How can a binder grip a stretch of β-sheet where oily and aromatic side chains lie among charged ones? Covering the nonpolar groups is generally favorable, but any charge buried along with them needs a partner to make up for the water it loses. That is the problem posed by this site on a SnoaL-like domain-containing protein from Rhodococcus, and the binder facing it is a nanobody (VHH).

The target sequence is: MTSPTAAAAKNAETIRAFADGQNNIDRQAIEALLTEDATFYPGARDALFEGREAFLDALLGWLNNHEDGRFKILTEIYTDDEAVNEWRFVAKTKDGADVDTHGIDYFKLRDGKILSKSSFRKV

The starting nanobody is: EVQLVESGGGLVQTGGSLRLSCTASGSSSIFPVMGWYRQVPGTQYELVAGITSVGLTIYEDSVKGRFTISRDNAKNTLYLQMNSLKPEDTGMYYCAGILPFTGPFSWGQGTQVTVSS

Predicted structure:
Amino acid sequence: MTSPTAAAAKNAETIRAFADGQNNIDRQAIEALLTEDATFYPGARDALFEGREAFLDALLGWLNNHEDGRFKILTEIYTDDEAVNEWRFVAKTKDGADVDTHGIDYFKLRDGKILSKSSFRKV
Amino acid sequence: EVQLVESGGGLVQTGGSLRLSCTASGSSSIFPVMGWYRQVPGTQYELVAGITSVGLTIYEDSVKGRFTISRDNAKNTLYLQMNSLKPEDTGMYYCAGILPFTGPFSWGQGTQVTVSS
Repeated sequence: MTSPTAAAAKNAETIRAFADGQNNIDRQAIEALLTEDATFYPGARDALFEGREAFLDALLGWLNNHEDGRFKILTEIYTDDEAVNEWRFVAKTKDGADVDTHGIDYFKLRDGKILSKSSFRKV
Repeated sequence: EVQLVESGGGLVQTGGSLRLSCTASGSSSIFPVMGWYRQVPGTQYELVAGITSVGLTIYEDSVKGRFTISRDNAKNTLYLQMNSLKPEDTGMYYCAGILPFTGPFSWGQGTQVTVSS
């Protein structure tokens, strides 16, 4: 029987803050949680955004292309250097169509910051 | 270099079953997440199902109750049992997996599933 390690607890704080940043579309809050070399793999075949700025531009661009968007985290798993979130994203498109998607995010972390985010989702 | 190789596709009648397999080679690490995507030519890729190394699963709504994803971590192998197949399930099925340290998505070459009326 073991308690979560300090590293895993810190990673949980980071990922939960990241989820809040996404829901608030808060660039500065998200930026503070990423390593400089963070990479984003959004789930489309061959799509990759390398570096903190490309990460932020891609993620926030996608979020800003929706209205009333909200991630609901269903399952979360944290270790000393990895995290997994199962989520649903509910929103409307700019034209008012409903969006409701289900996915898994896999994160690698380094020193309590996000090194990579990889999404398994409908693209 | 990691390679994913799919097998098990084919031609089947509506209501039939197929079982897809995907074996990973060239990696000693367990994939944290693996899944199946499908594509009908001229359309976007659709996530069919995903599974984590600890057994958490997700399914696209139209396949829930008909498809079952599973994995054997010891063999680095992913499976998709497809029952009650419909013509709408026709497409090229790709195995995909996340690797933590070398390009995040590895994709197989695909296996064709064709469901006839």

All structures and binding outcomes here come from computational prediction, not from measurement. Residues are numbered sequentially along each chain, with no antibody numbering scheme. Every replacement is made in the nanobody, and each variant is compared with the incumbent, the best design up to that point.

What happens when p.Pro100Asp puts an acid into CDR3? The variant ranks lower, and the starting design remains the incumbent. Pro100 only grazes target Tyr106, and Asp100 makes an equally faint contact with target Tyr41. Binder Leu56 trades target Glu86 for Ile77, while binder Val33 and Ala96 lose their packing on target Ile104 and Phe120, respectively. The new charge finds no partner and may be unwelcome on a surface with acids of its own.

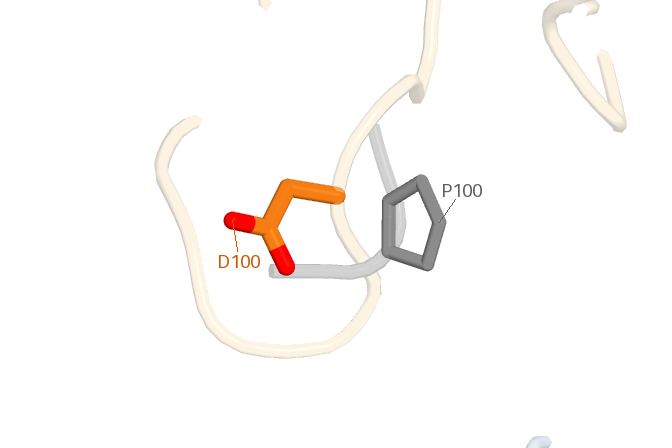
The p.Pro100Asp site, with the old binder laid onto the new pose, has the old side chain in gray and the new in orange; target residues, blue in other close-ups, are too distant to appear. The close-ups each come from a single predicted structure, whose polar contacts are dashed; a bond that most other predictions lack is treated as absent in the text.

How does p.Thr52Lys in CDR2 fare? It is predicted to weaken binding greatly and is dropped. Thr52 sits in light contact with target Val84 and Ile104, whereas the lysine variant cannot be placed reliably on the target. There are thus no new contacts to interpret, though a long, charged side chain plausibly fits badly against these nonpolar residues.

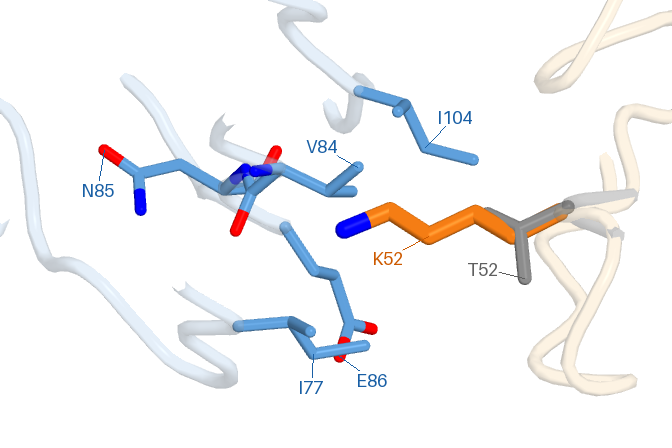
The p.Thr52Lys variant is laid onto the earlier design's pose, beside target Ile77, Val84, Glu86 and Ile104.

What does p.Pro104Met do in CDR3? The modelled interaction gets stronger, and this variant becomes the incumbent. Methionine rests against target Tyr41, as proline does, and the backbone of binder Gly108 gains a hydrogen bond to target Arg45. Since the packing partner is unchanged, the benefit may come from releasing proline's constraint on the loop more than from methionine itself.

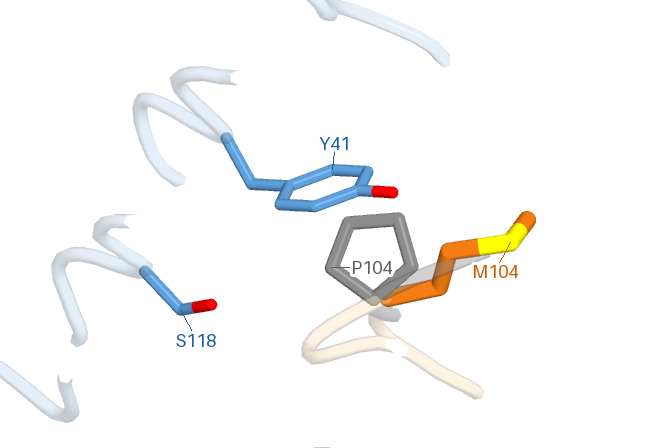
The p.Pro104Met replacement is shown with target Tyr41 and Ser118.

Next door in CDR3, what is the effect of p.Gly103Asn? The variant ranks far lower, so glycine stays. Gly103 makes a backbone hydrogen bond to target Ser118. Asparagine keeps it, adds another to target Ser116 and packs against Tyr41 and Lys108, while binder Val33 picks up target Tyr106. These added contacts do not explain the decline. Perhaps the loop needs a backbone shape that glycine adopts most easily.

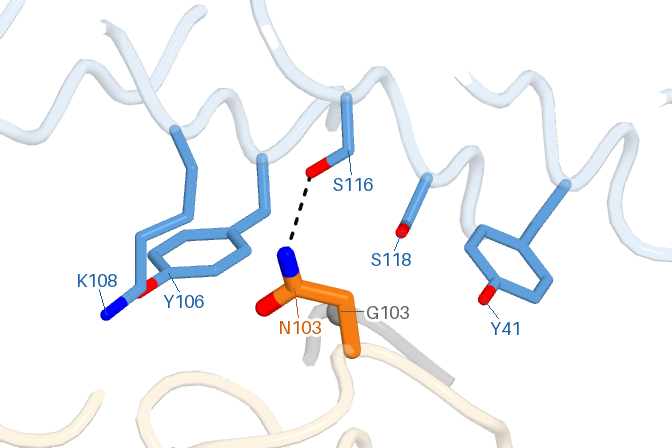
Target Tyr41, Tyr106, Lys108, Ser116 and Ser118 are drawn around p.Gly103Asn.

How does the design respond to p.Pro32Tyr in CDR1? The modelled interaction gets much weaker, and the replacement is discarded. Pro32 lies against target Tyr106. Tyrosine preserves that contact and also reaches target Glu82, packing on it and forming a hydrogen bond. Nothing in those contacts accounts for the loss, although fitting in a large ring or partly burying the acid could carry a cost.

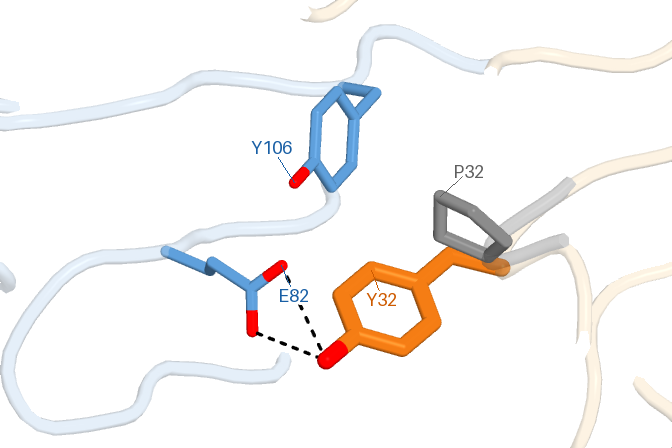
The p.Pro32Tyr replacement appears beside target Glu82 and Tyr106.

What comes of combining p.Val33Arg and p.Gly35Leu in CDR1 with p.Thr52Tyr in CDR2? Together they are predicted to weaken binding sharply, and none is kept. In the incumbent, Val33 packs against target Ile104 and Phe120, Gly35 brushes Phe120, and Thr52 skims Val84 and Ile104. The variant yields no dependable binding arrangement. Each replacement adds bulk over this nonpolar patch, which suggests crowding, but the blame cannot be assigned to any one of them.

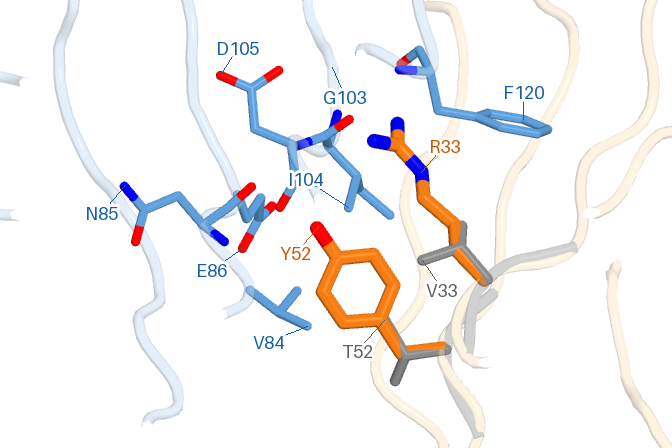
The p.Val33Arg and p.Thr52Tyr replacements are laid onto the earlier design's pose, with target residues including Val84, Glu86, Ile104 and Phe120.

What if p.Pro100Arg brings a positive charge to CDR3? This variant ranks higher and takes over as the incumbent, with Met104 retained. Where proline scarcely reaches target Tyr106 and Lys108, arginine lies along target Glu82 and forms a salt bridge with it, while its backbone hydrogen-bonds to Tyr106. Binder Ala96 loses its packing on target Phe120. Giving Glu82 a partner probably outweighs that loss, a reading consistent with the poorer showing of aspartate here.

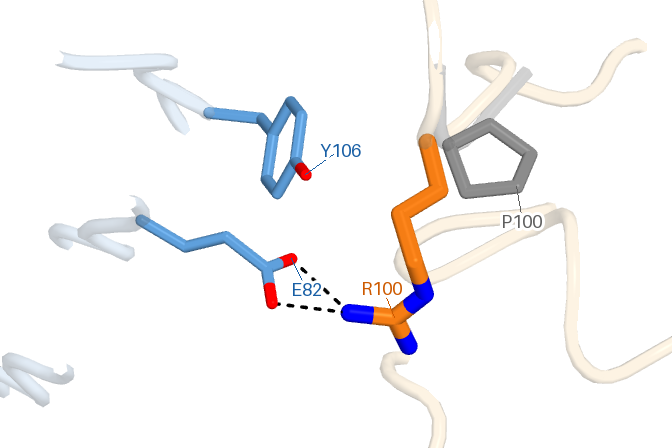
The p.Pro100Arg replacement is shown with target Glu82 and Tyr106.

Where does p.Pro32Val in CDR1 leave the design? It ranks about level with the incumbent, which keeps its proline. Valine packs against target Tyr106 just as proline does, and binder Gln44 gains contact with target Val123 without evident benefit. Set beside the tyrosine result, this suggests that compact size matters more at position 32 than proline's ring.

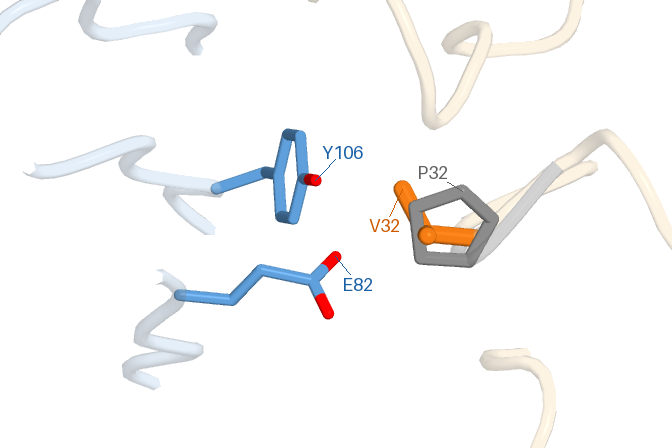
Target Glu82 and Tyr106 are drawn next to p.Pro32Val.

What follows from p.Val33Tyr, one step along CDR1? The modelled interaction becomes far weaker, so valine is retained. Both residues pack on target Ile104 and Phe120, but with tyrosine other packing disappears: binder Leu47 on target Arg121, binder Leu56 on target Glu86, and binder Arg100 on target Glu82. Such scattered losses suggest that the larger ring props the two surfaces apart.

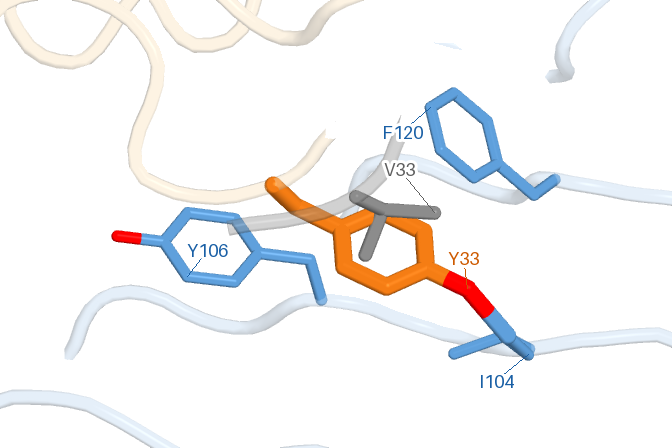
The p.Val33Tyr replacement is seen with target Ile104, Tyr106 and Phe120.

How does p.Thr102Ser, which removes a methyl group from CDR3, compare? Predicted binding is essentially unchanged, and the incumbent stands. Threonine makes only glancing contact with target Tyr41 and Ser116, and serine does likewise while also brushing Lys108. The backbone of binder Arg100 gains a hydrogen bond to that lysine. The methyl group appears to contribute little.

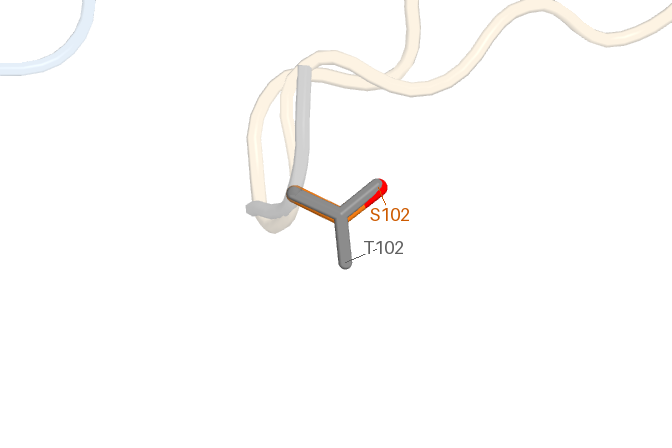
The p.Thr102Ser site is shown with no target residue near enough to draw.

What is the result of p.Arg100His in CDR3? The ranking hardly moves, and arginine stays. Histidine gives up the salt bridge to target Glu82 but still packs against that acid and hydrogen-bonds to it. It also forms hydrogen bonds to target Tyr106 and, through its backbone, to Lys108. A well-placed polar partner for Glu82 therefore seems able to serve about as well as a full positive charge.

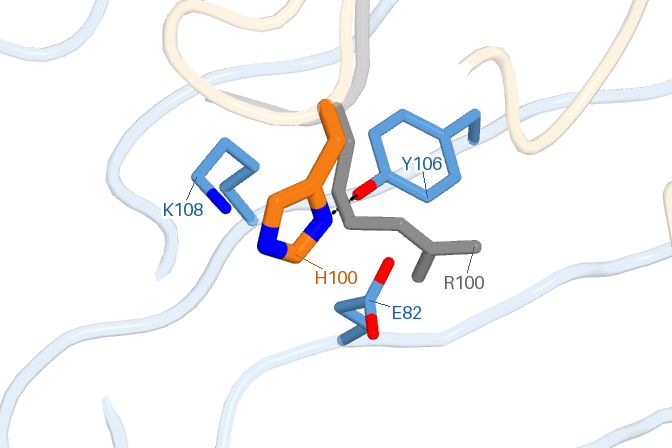
Target Glu82, Tyr106 and Lys108 accompany p.Arg100His.

How does exchanging a CDR3 ring for an acid, p.Phe105Glu, turn out? It is predicted to weaken binding and is not adopted. Phe105 spreads across target Tyr41, Gly43, Ser118 and Phe120, of which glutamate retains only Phe120. In the framework, binder Gln44 gains packing on target Val123, and binder Tyr45 forms a backbone-to-backbone hydrogen bond with it. These gains apparently cannot make up for losing broad aromatic packing and setting a charge against a nonpolar ring.

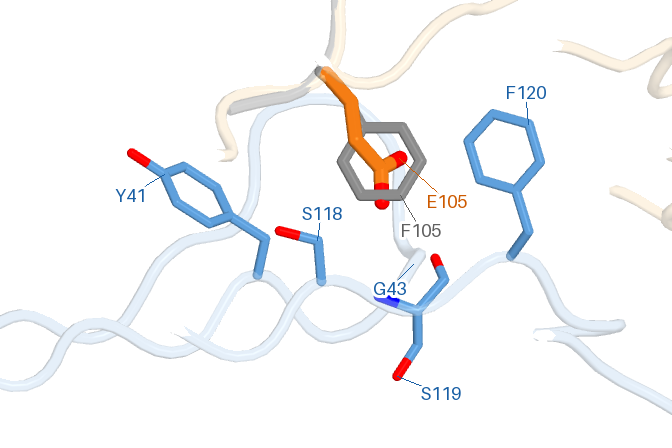
The p.Phe105Glu replacement is shown among target Tyr41, Gly43, Ser118, Ser119 and Phe120.

What happens when p.Val54Trp in CDR2 joins p.Phe101Ser and p.Met104Ala in CDR3? The combination is predicted to strengthen binding, and all three pass into the new incumbent. Val54 hardly reaches target Ile77, whereas tryptophan covers Ile77, Thr79, Glu82 and Val84. Phe101 has no stable contact, and serine merely grazes target Lys108. Alanine keeps methionine's contact with target Tyr41. Elsewhere, binder Val33 shifts from target Ile104 to Tyr106, and binder Gln44 and Tyr45 engage target Val123. The broad indole lying over the sheet is an appealing explanation, but this variant does not isolate its contribution.

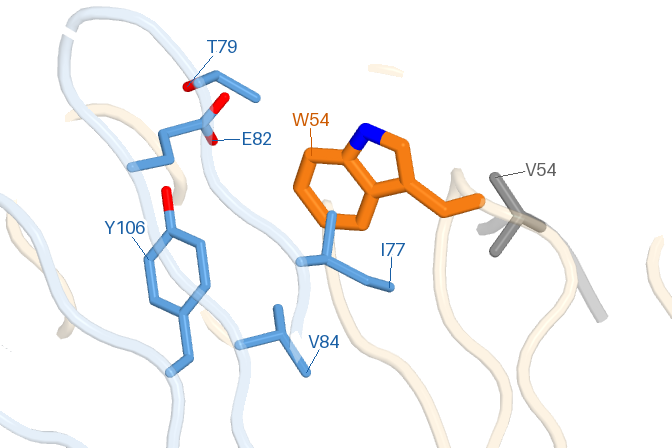
The p.Val54Trp replacement is shown with target Ile77, Thr79, Glu82, Val84 and Tyr106.

How do p.Leu56Ile in CDR2 and p.Ser101Gly and p.Gly103Leu in CDR3 perform together? The variant ranks lower and is set aside. Like leucine, Ile56 contacts target Thr75 and Glu86, but it exchanges Ile104 for Ile77, while binder Val33 and Thr52 take up target Ile104. Gly101 loses serine's faint contact with target Lys108. Leu103 keeps the backbone bond to target Ser118 and adds packing on Tyr41, Tyr106 and Lys108. However, binder Ala104 loses target Tyr41, and binder Arg100 loses a backbone bond to target Lys108. Leu103 may be displacing its neighbors, though its effect cannot be separated from the others.

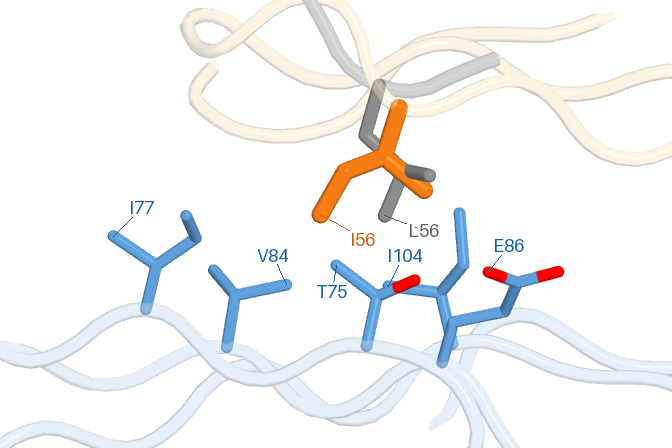
Target Thr75, Ile77, Val84, Glu86 and Ile104 are drawn around p.Leu56Ile.

What does p.Gly50Trp bring to CDR2? The modelled interaction gets weaker, and glycine remains. Gly50 is only just in touch with target Phe120, while tryptophan packs on target His102, Gly103 and Ile104. Binder Leu56 moves from target Glu86 to Ile77, and binder Ile58 loses target Gly103. Binder Ala96 gains packing on target Phe120, and binder Thr102 a backbone hydrogen bond to target Tyr41. The ring may be competing for surface that Ile58 already covers.

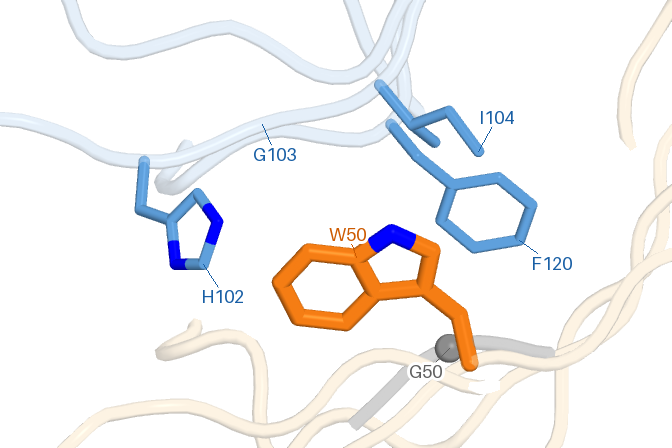
The p.Gly50Trp replacement appears with target His102, Gly103, Ile104 and Phe120.

Where does a variant with p.Trp54Ile in CDR2 and p.Ser101Leu and p.Ala104Pro in CDR3 rank? It ranks far lower, leaving the incumbent in place. Ile54 holds target Ile77 but lacks tryptophan's reach to Thr79, Glu82 and Val84. Leu101 gives up the light touch on target Lys108. Pro104 still meets target Tyr41, but neighboring binder Gly103 loses its backbone bond to target Ser118. New contacts from binder Val33, Tyr45 and Tyr59 to target Ile104, Arg45 and His102, respectively, do not compensate. Reduced coverage of the sheet and a stiffer loop could both contribute.

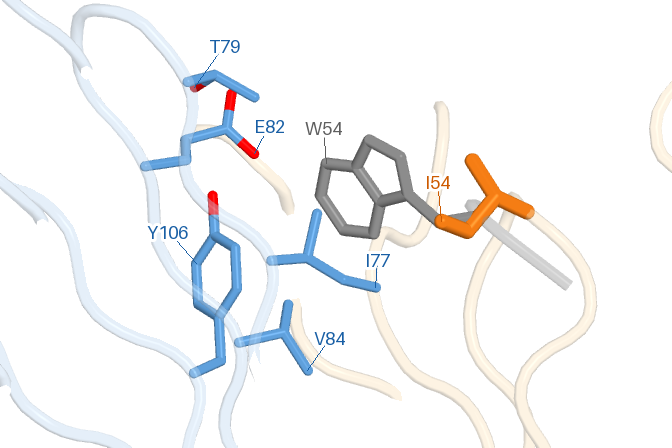
The p.Trp54Ile replacement is seen beside target Ile77, Thr79, Glu82, Val84 and Tyr106.

What is the effect of p.Thr52Trp in CDR2? It is predicted to weaken binding, so threonine is kept. Thr52 lightly touches target Ile104, whereas Trp52 packs on target Ile77 and Val84. Binder Val33 and Ala96 regain target Ile104 and Phe120, respectively, but binder Trp54 loses target Ile77, Thr79 and Glu82. The two indoles seem to contend for the same part of the sheet.

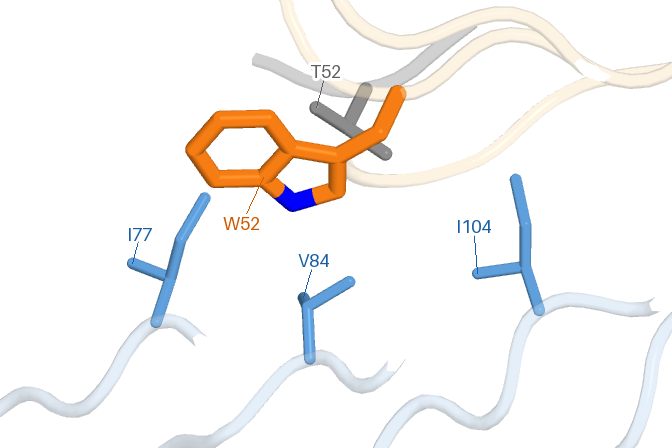
Target Ile77, Val84 and Ile104 are shown with p.Thr52Trp.

The best design overall carries p.Val54Trp, p.Pro100Arg, p.Phe101Ser and p.Pro104Ala. It ranks far higher than the starting nanobody, and its interface is predicted with confidence.

Its sequence is: EVQLVESGGGLVQTGGSLRLSCTASGSSSIFPVMGWYRQVPGTQYELVAGITSWGLTIYEDSVKGRFTISRDNAKNTLYLQMNSLKPEDTGMYYCAGILRSTGAFSWGQGTQVTVSS

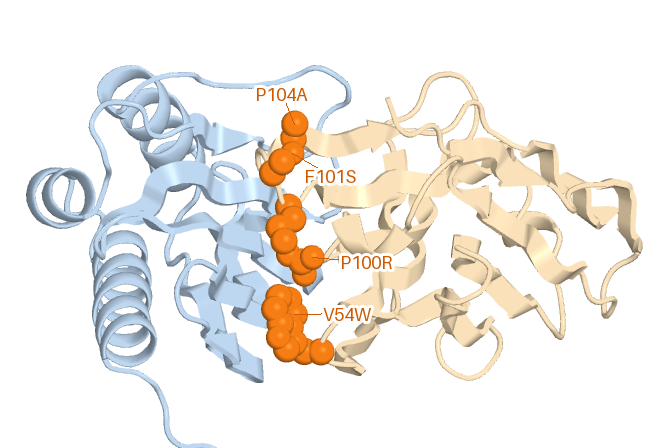
The whole final complex has the target in pale blue and the binder in pale orange, with side chains that differ from the start as orange spheres.

The predictions favor a binder that covers the target's aromatic residues with closely fitting nonpolar groups. Binder Val33, Tyr37, Leu47, Ile98 and Phe105 gather around target Phe120, with Phe105 extending to target Tyr41, while binder Pro32, Val33 and Ile98 meet target Tyr106. Compact side chains are preferred at binder positions 32 and 33, and an aromatic ring over an acid at 105. Further across the sheet, binder Leu56 and Ile58 cover target Glu86 and Ile104, and the framework contacts target Arg45 and Val123.

Near target Glu82, the favored arrangement is a hydrogen-bond donor such as arginine or histidine at binder position 100 and a broad ring at 54, although the evidence for tryptophan comes only from combined replacements. CDR3 does best with glycine at 103 and with methionine or alanine in place of proline at 104, while 102 accepts threonine or serine. The predictions disfavor acids at binder positions 100 and 105, large rings at 32 and 33, and added bulk at 50, 52 and 103, where new contacts can appear even as the modelled interaction gets weaker.